A protein surface that mixes hydrocarbon with charge poses a double problem: a binder must cover the nonpolar side chains without stripping water from charged groups that it cannot pair. The site considered here, on the flagellar protein FlgN from Pseudoalteromonas, is of this kind, with leucine, isoleucine and tryptophan displayed on helices beside lysine, aspartate and glutamate. The binder is a nanobody. All structures and changes in binding come from computational prediction, with no laboratory measurement.

Target sequence: MVNTMIEQNAIQNIQQSLIEQKQNLDALWVTLQNELEAINTRNSNALENSAKEKVTILNKISILDQKLINSPLAQIKNSIPSIKEDISAINELLSNCKQQNDLNAHAAHQTQIAVKKVTDILLGSIKSLTYDNKGKSQAGTLLSKGIKA

Starting nanobody: QVQLQESGGGLVQPGSSLRLSCAASGFSFSFYNMHWVRQAPGKGPEWVSIIGSDGSITNYATSVKGRFSISRDNPSKTLYLQMNSLRPEDSAVYYCARGGPGGSPPSSSGTNFKYRGQGTQVTVSS

Structure prediction before any mutation:
């Protein structure tokens, strides 16, 4: 049974949280663009800064996702046209971020393969742990839970 | 339905300034990146500028960088293009366009937007 007696204040809070979540995803998009540039230029300081920024932004996304999960969003997401549209826009941006993250992972692997070939000649071993250490995030878990409508 | 309406064009002399406006309705304006695109007679569309949904990220075509400034006012659902030091080669119909929710600087192939307005004519002539 759907509860249709949801307060107008709750709806406004949901709308604001969707705006803020969209802003967080915009920031993630920019961070992913900066990360690709850092990978392509092999700039270790920029890579480290991008990793720190990703953690910060993903924490903000996680907090808002929990707020939205604990709200009546599920009851109203298909019945309020502006909220339905906002969720659709957020899901499209999320898909774009996932695609960019995949591209960045491939670019980092290609860079590590190139560096790894030289390193193999000099050191005789291969390590591809840089992205695991710097790219660890909870984005996948968050992205599958709170924004999906 | 998405509606975009440009205004502020006109006939001006080289070196003049103009400010274009784009009134938006029918969608959650604050969620979308917005673009300016221009088209001179006999030419294909040329991407001019992008602004991110919260206004914090901007980019420009090389031909206008330093002379044009994009801005937006999300409460009034209005996009702006401040055009300074206008040149005859800036003469074109200027369109605002709704981009995707994620920022992506367009290439020349990124000028085909599903949602754009009717355009406003800018003519720079001595």

In the starting model, the nanobody's F31 lies against a largely aliphatic patch, with Y32 and P101 packing nearby and I57 meeting target V30. Binder S28 and S53 supply hydrogen bonds, and R98 forms a salt bridge with target E85. Each variant is made from, and compared with, the current lead, initially this design.

## Variant 1: P101R

P101 in CDR3 packs against target A89, E92 and L93, while its backbone hydrogen-bonds to target K22. Substitution by arginine is predicted to weaken binding greatly. The variant has no reliable pose, so its contacts are unknown, but a long, charged chain may fit poorly where a compact ring sat.

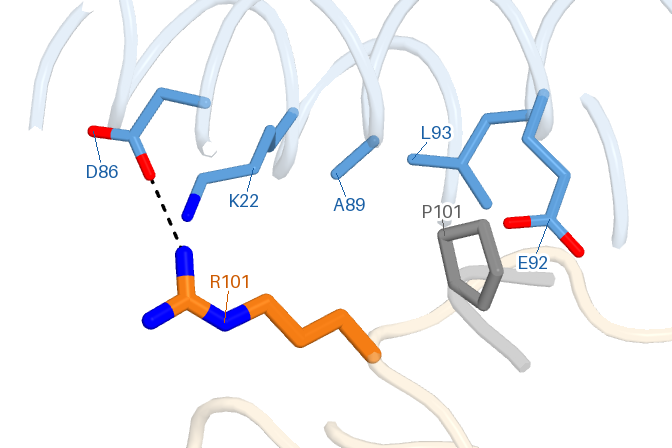
P101R near target K22, A89, E92 and L93, with the old side chain gray, the new one orange and target residues blue. The close-ups each come from a single predicted structure, whose polar contacts are dashed; only those that persist from model to model count as bonds in the text.

## Variant 2: F31V/S104F

F31 in CDR1 contacts target L18, I19, K22, D86, A89 and I90, whereas S104 in CDR3 only grazes target W29. The double substitution is far inferior by the score. The complex cannot be modelled with confidence, and although F31 has more contact to lose, this variant cannot separate the two effects.

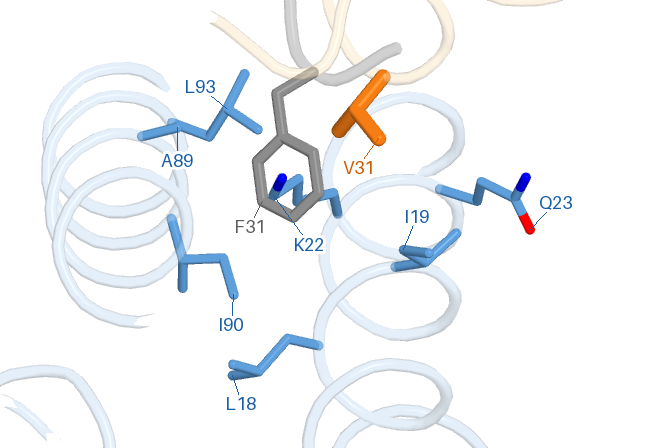
F31V among target L18, I19, K22, A89, I90 and L93.

## Variant 3: P101K

Lysine now replaces the proline that rests on target A89, E92 and L93. The predicted effect is strongly negative, and no dependable pose emerges. Since arginine behaves alike, nearby acidic residues apparently cannot compensate for exchanging the rigid ring for a flexible cation.

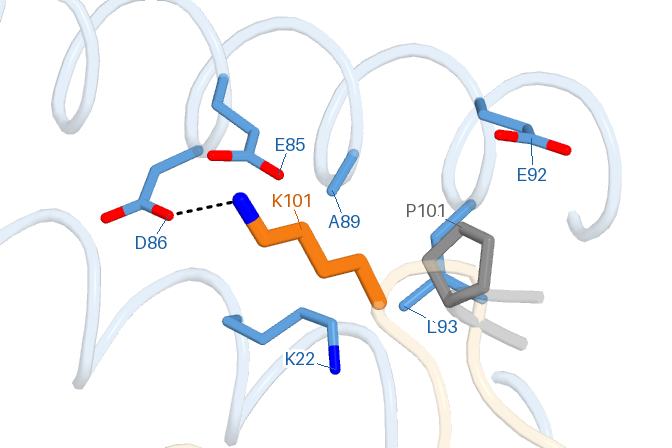
P101K beside target K22, E85, D86, A89, E92 and L93.

## Variant 4: F31V

Valine replaces the phenyl side chain lying on target L18, I19, A89 and I90, this time as the sole substitution. The modelled interface deteriorates sharply, leaving the nanobody's placement uncertain. F31V thus suffices for a loss like that in variant 2, probably because valine is too short to span the patch.

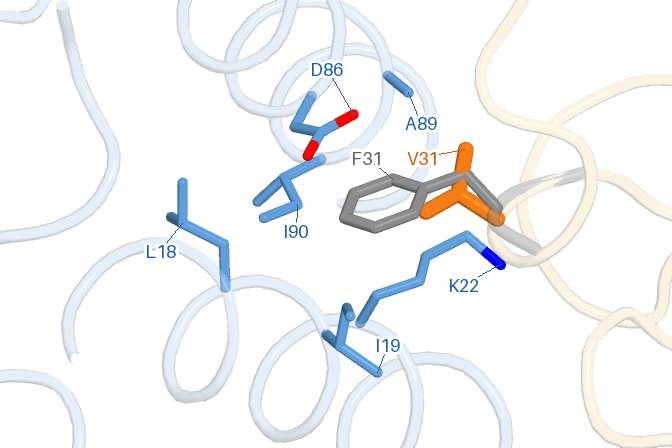
F31V laid onto the earlier pose, with target L18, I19, K22, D86, A89 and I90.

## Variant 5: S28I/S53D

S28 in CDR1 hydrogen-bonds to target D86, and S53 in CDR2 to target K22 and D26. With both replaced, the nanobody is expected to be a weaker binder, and its pose is unresolved. Isoleucine removes a hydroxyl and aspartate may repel target D26; either or both could be responsible.

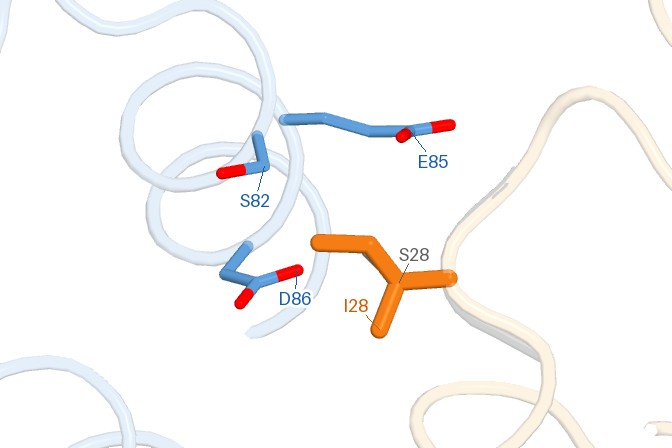
S28I laid onto the earlier pose, near target S82, E85 and D86.

## Variant 6: G103I

G103 in CDR3 makes only marginal contact with target W29. Isoleucine here is predicted to strengthen binding, and this variant becomes the current lead. The new side chain packs against target D26 and W29, plausibly covering surface that glycine leaves open. Elsewhere, binder Y32 and N33 gain hydrogen bonds to target D86 and K22 respectively, and binder D54 meets target Q23.

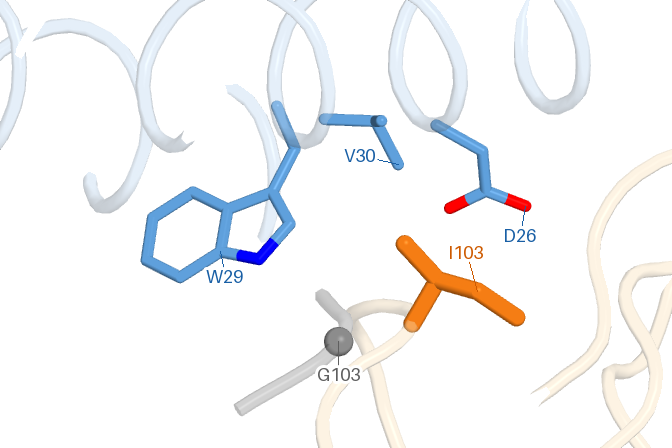
G103I beside target D26, W29 and V30.

## Variant 7: F31Y

This substitution adds a hydroxyl to the ring that sits among target L18, I19, A89 and I90. The variant is far inferior by the score and lacks a trustworthy pose. The patch may offer neither room nor a hydrogen-bond partner for the added polar group.

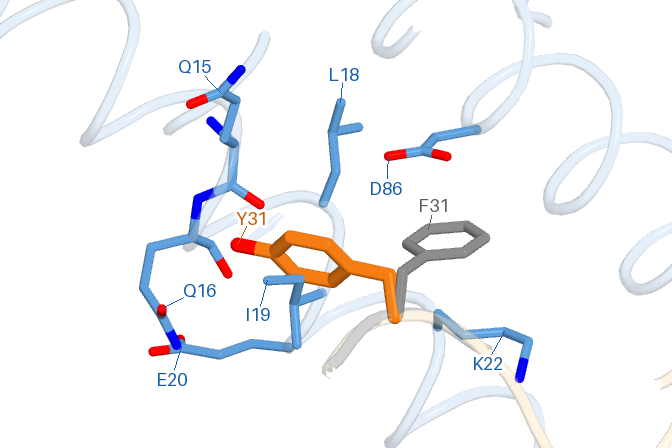
F31Y laid onto the earlier pose, near target Q15, L18, I19, K22 and D86.

## Variant 8: D54Y

D54 in CDR2 rests against target Q23. With tyrosine in its place, the modelled interface deteriorates. Y54 still contacts Q23, but binder Y32 loses its hydrogen bond to target D86, and I103 its packing on target W29. The larger residue may shift the nanobody without finding a new partner.

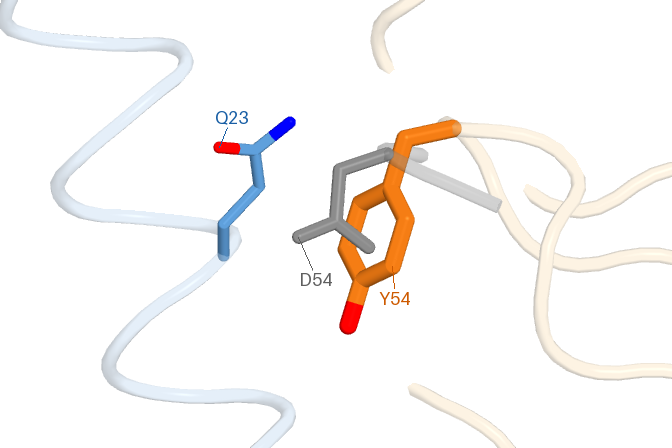
D54Y next to target Q23.

## Variant 9: N33P/I103P

Prolines replace N33 in CDR1, which hydrogen-bonds to target K22, and I103, which lies against target D26 and W29. The predicted effect is strongly negative, with no credible pose. Proline restricts the backbone and removes its amide hydrogen, so either loop could be disturbed.

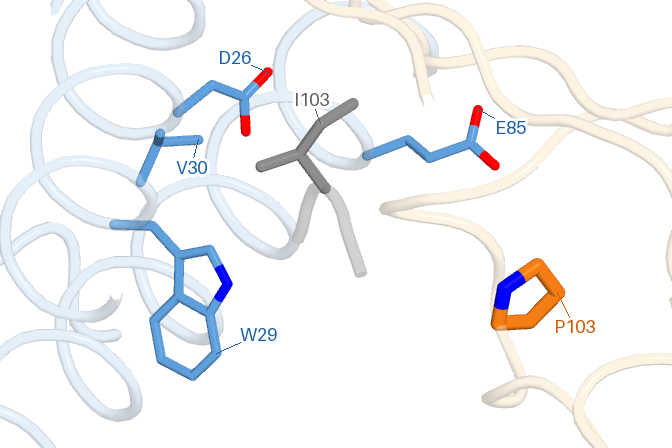
I103P laid onto the earlier pose, with target D26, W29 and V30.

## Variant 10: S104Y

In the current lead, S104 hydrogen-bonds to target W29. Tyrosine leaves predicted binding about the same and is not retained. Y104 packs against W29 while binder I103 ceases to, suggesting that one contact merely replaces another.

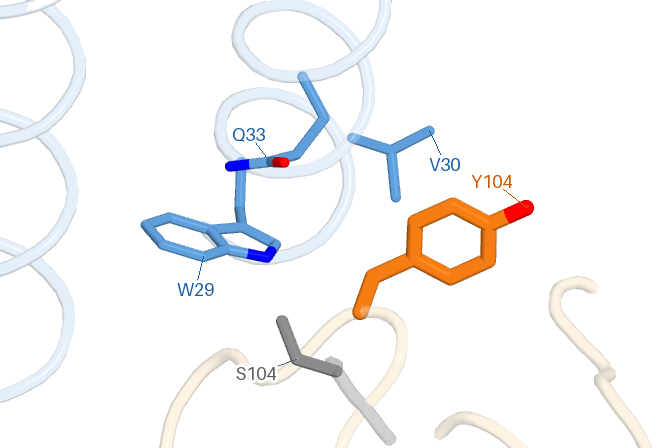
S104Y near target W29, V30 and Q33.

## Variant 11: F31I

Isoleucine replaces the aromatic side chain on the patch around target L18, I19 and I90. The variant is expected to be a much weaker binder and cannot be placed reliably. Taken with valine and tyrosine, this suggests that the patch needs the reach, flat shape and nonpolar tip of phenylalanine together.

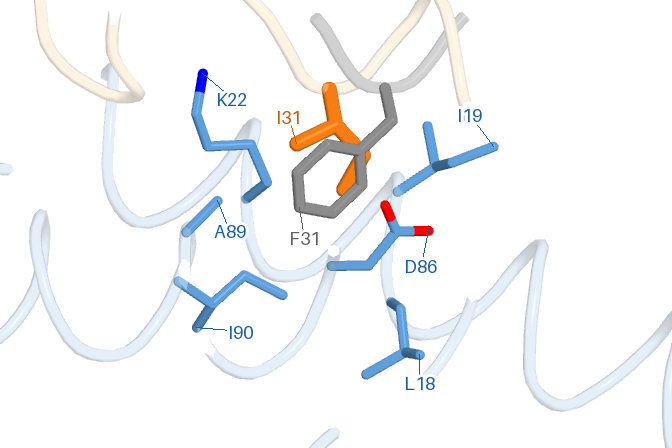
F31I among target L18, I19, K22, D86, A89 and I90.

## Variant 12: I57L

I57 in CDR2, which contacts target D26 and V30, becomes its isomer leucine. The two designs are about equal by the score, so isoleucine stays. L57 has no persistent target contact, and binder I103 loses its packing on target W29, implying that these contacts contribute little.

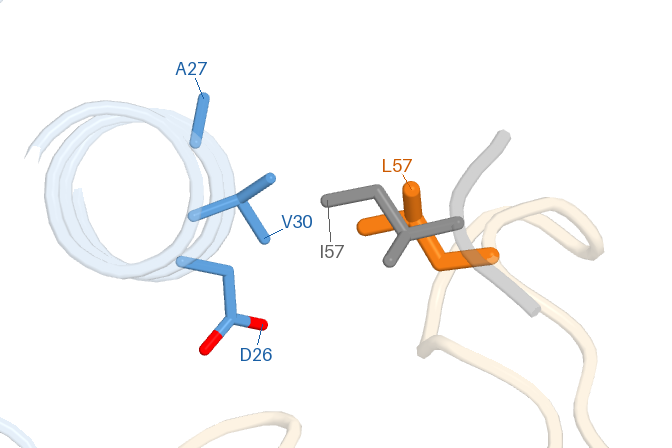
I57L near target D26, A27 and V30.

## Variant 13: S104K

Lysine replaces the serine that hydrogen-bonds to target W29. The predicted effect is neutral, and the current lead stands. K104 only brushes target W29 and N96, while binder I103 trades its packing on W29 for a backbone hydrogen bond. Tolerance of both lysine and tyrosine suggests that position 104 is peripheral.

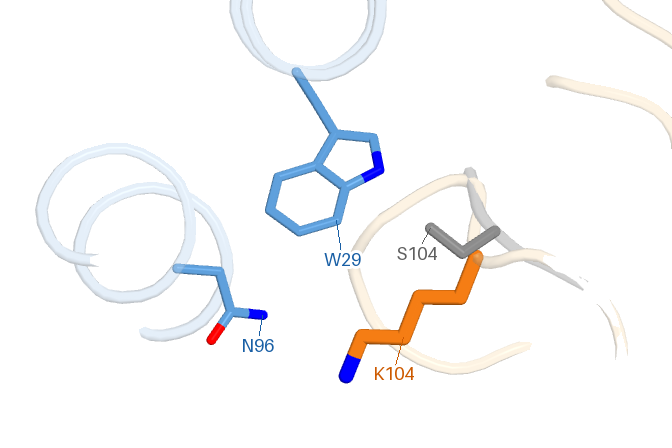
S104K near target W29 and N96.

## Variant 14: S28T/G102M

In the current lead, S28 scarcely reaches target D86, and G102 in CDR3 skims target D26 and L93. The modelled interface improves, and both substitutions join G103I in the current lead. T28 hydrogen-bonds to D86 and packs against target I19, while M102 lies across target W29, L93 and N96. Threonine offers a methyl group alongside its hydroxyl, and flexible methionine can adapt to aromatic and aliphatic surfaces, so either may contribute. Binder S53 also gains a hydrogen bond to target D26, and the I103 backbone one to W29, in place of its packing there.

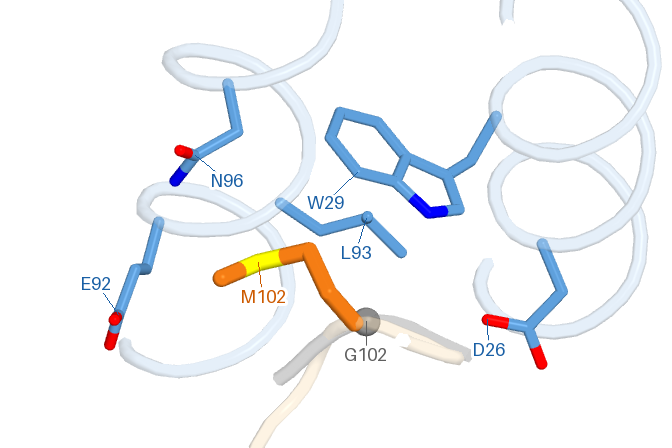
G102M with target D26, W29, E92, L93 and N96.

## Variant 15: P101G/I103G

P101 contacts target A89 and E92; I103 packs against target D26 and bonds through its backbone to target W29. Changing both to glycine is predicted to weaken binding greatly. G101 merely grazes target K22, and G103 holds no stable contact. Binder N33, D54 and M102 also lose their respective contacts with target K22, Q23 and L93. Lost packing and a more flexible CDR3 are both plausible causes.

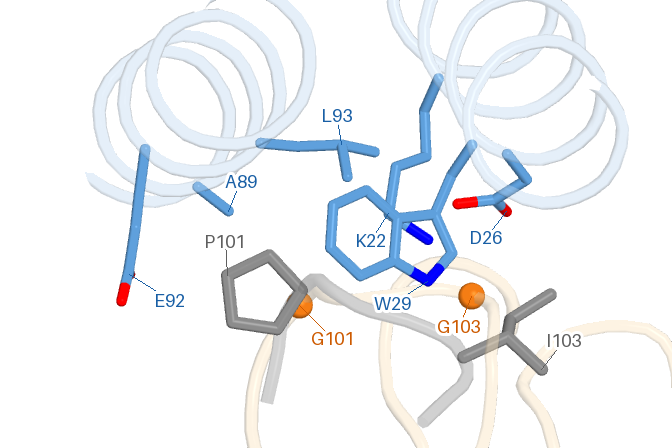
P101G/I103G with target K22, D26, W29, A89, E92 and L93.

## Variant 16: P106S

P106 in CDR3 has no lasting contact with the target. Serine leaves the score essentially unchanged and is not carried forward. S106 is likewise unengaged. The P101 backbone regains its bond to target K22, while binder Y32, N33 and D54 lose contacts with target D86, K22 and Q23, which may therefore be dispensable.

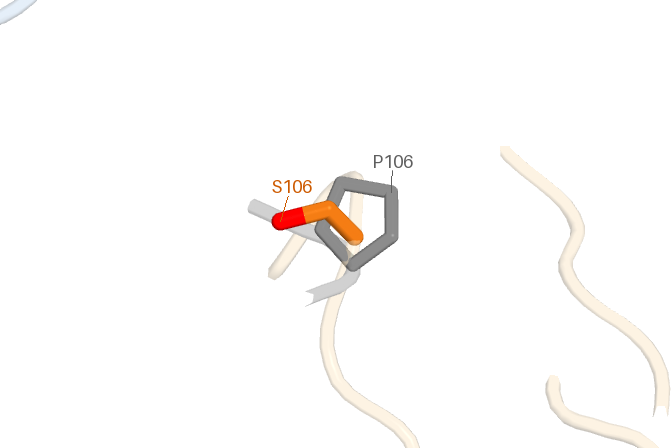
P106S, with no target residue close enough to be drawn.

## Variant 17: N33P

Proline replaces the asparagine that hydrogen-bonds to target K22, now with I103 left in place. The variant is superior by the score and becomes the current lead. P33 itself makes no steady contact, but K22 gains hydrogen bonds from binder S53 and the P101 backbone. Binder Y32, S53 and D54 lose contacts with target D86, D26 and Q23 respectively.

These exchanges do not clearly explain the gain; proline may favor a useful CDR1 conformation. The result points to I103P as the likelier liability in variant 9, although the backgrounds differ.

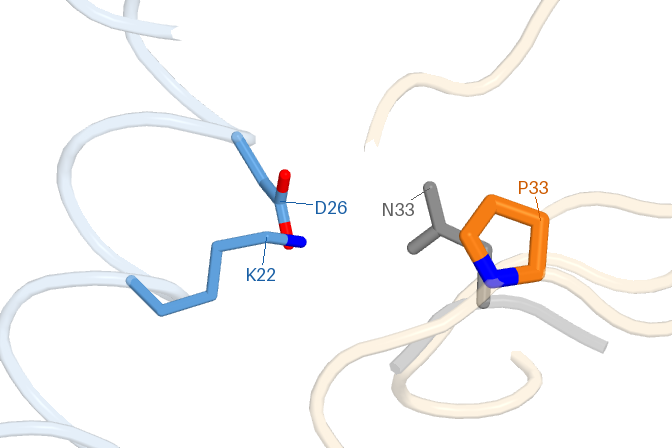
N33P near target K22 and D26.

## Variant 18: F27H/M102A

F27 in CDR1 lightly touches target E85, and M102 spans target W29, L93 and N96. The predicted effect of replacing both is negative, so the current lead is kept. The nanobody adopts a different pose, in which H27 has no consistent contact and the A102 backbone hydrogen-bonds to target Q100. Loss of methionine packing may permit the move, but a contribution from F27H cannot be excluded.

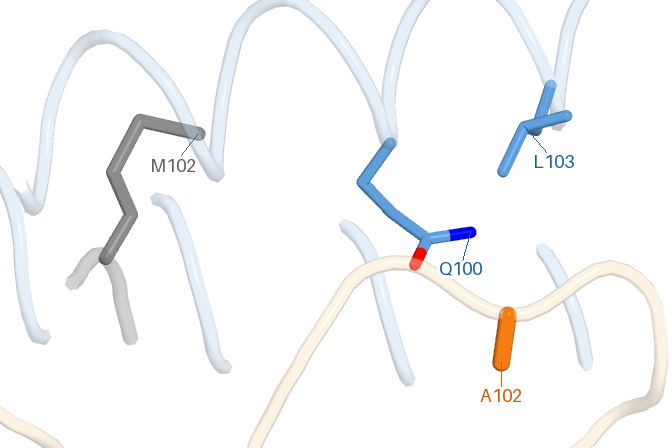
M102A with the old binder laid onto the new pose, near target Q100 and L103.

## What the site asks of a binder

The best design overall is variant 17, carrying S28T/N33P/G102M/G103I. It is far superior to the start by the score, although its interface is predicted with only moderate confidence.

Final sequence: QVQLQESGGGLVQPGSSLRLSCAASGFTFSFYPMHWVRQAPGKGPEWVSIIGSDGSITNYATSVKGRFSISRDNPSKTLYLQMNSLRPEDSAVYYCARGGPMISPPSSSGTNFKYRGQGTQVTVSS

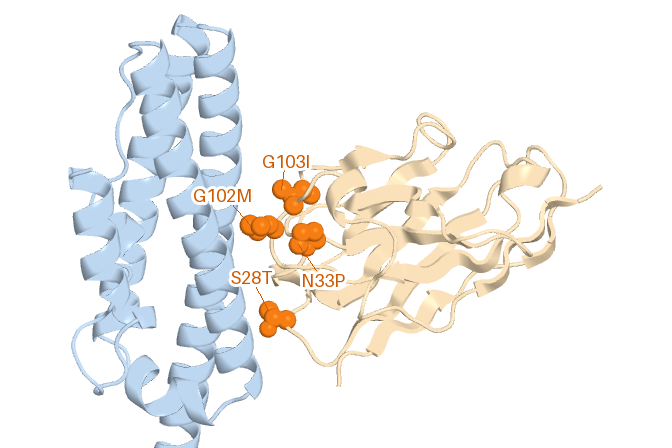
The final complex, with the target pale blue, the binder pale orange and side chains that differ from the start as orange spheres.

The predictions favor a core of phenylalanine at binder position 31, on the patch formed by target L18, I19, A89 and I90, and proline at 101, against target A89 and E92. Around it, the target's charges find partners: K22 bonds to binder S53 and the backbones of F31 and P101, while E85 pairs with binder R98, a position never varied here.

They also favor side chains in place of the CDR3 glycines at 102 and 103. Methionine at 102 covers target W29, L93 and N96, and is favored jointly with threonine at 28, which meets target I19 and D86. Isoleucine at 103 helps as a single substitution, though its contacts vary between models, and proline at 33 appears to help indirectly. Binder positions 57, 104 and 106 tolerate the single substitutions tried, without predicted gain.

The predictions disfavor branched aliphatic or hydroxylated replacements for F31, long cations at 101 and tyrosine at 54. They also argue against the combinations S28I/S53D, N33P/I103P, P101G/I103G and F27H/M102A, each of which gives up hydrogen-bonding groups or packing surface at the interface.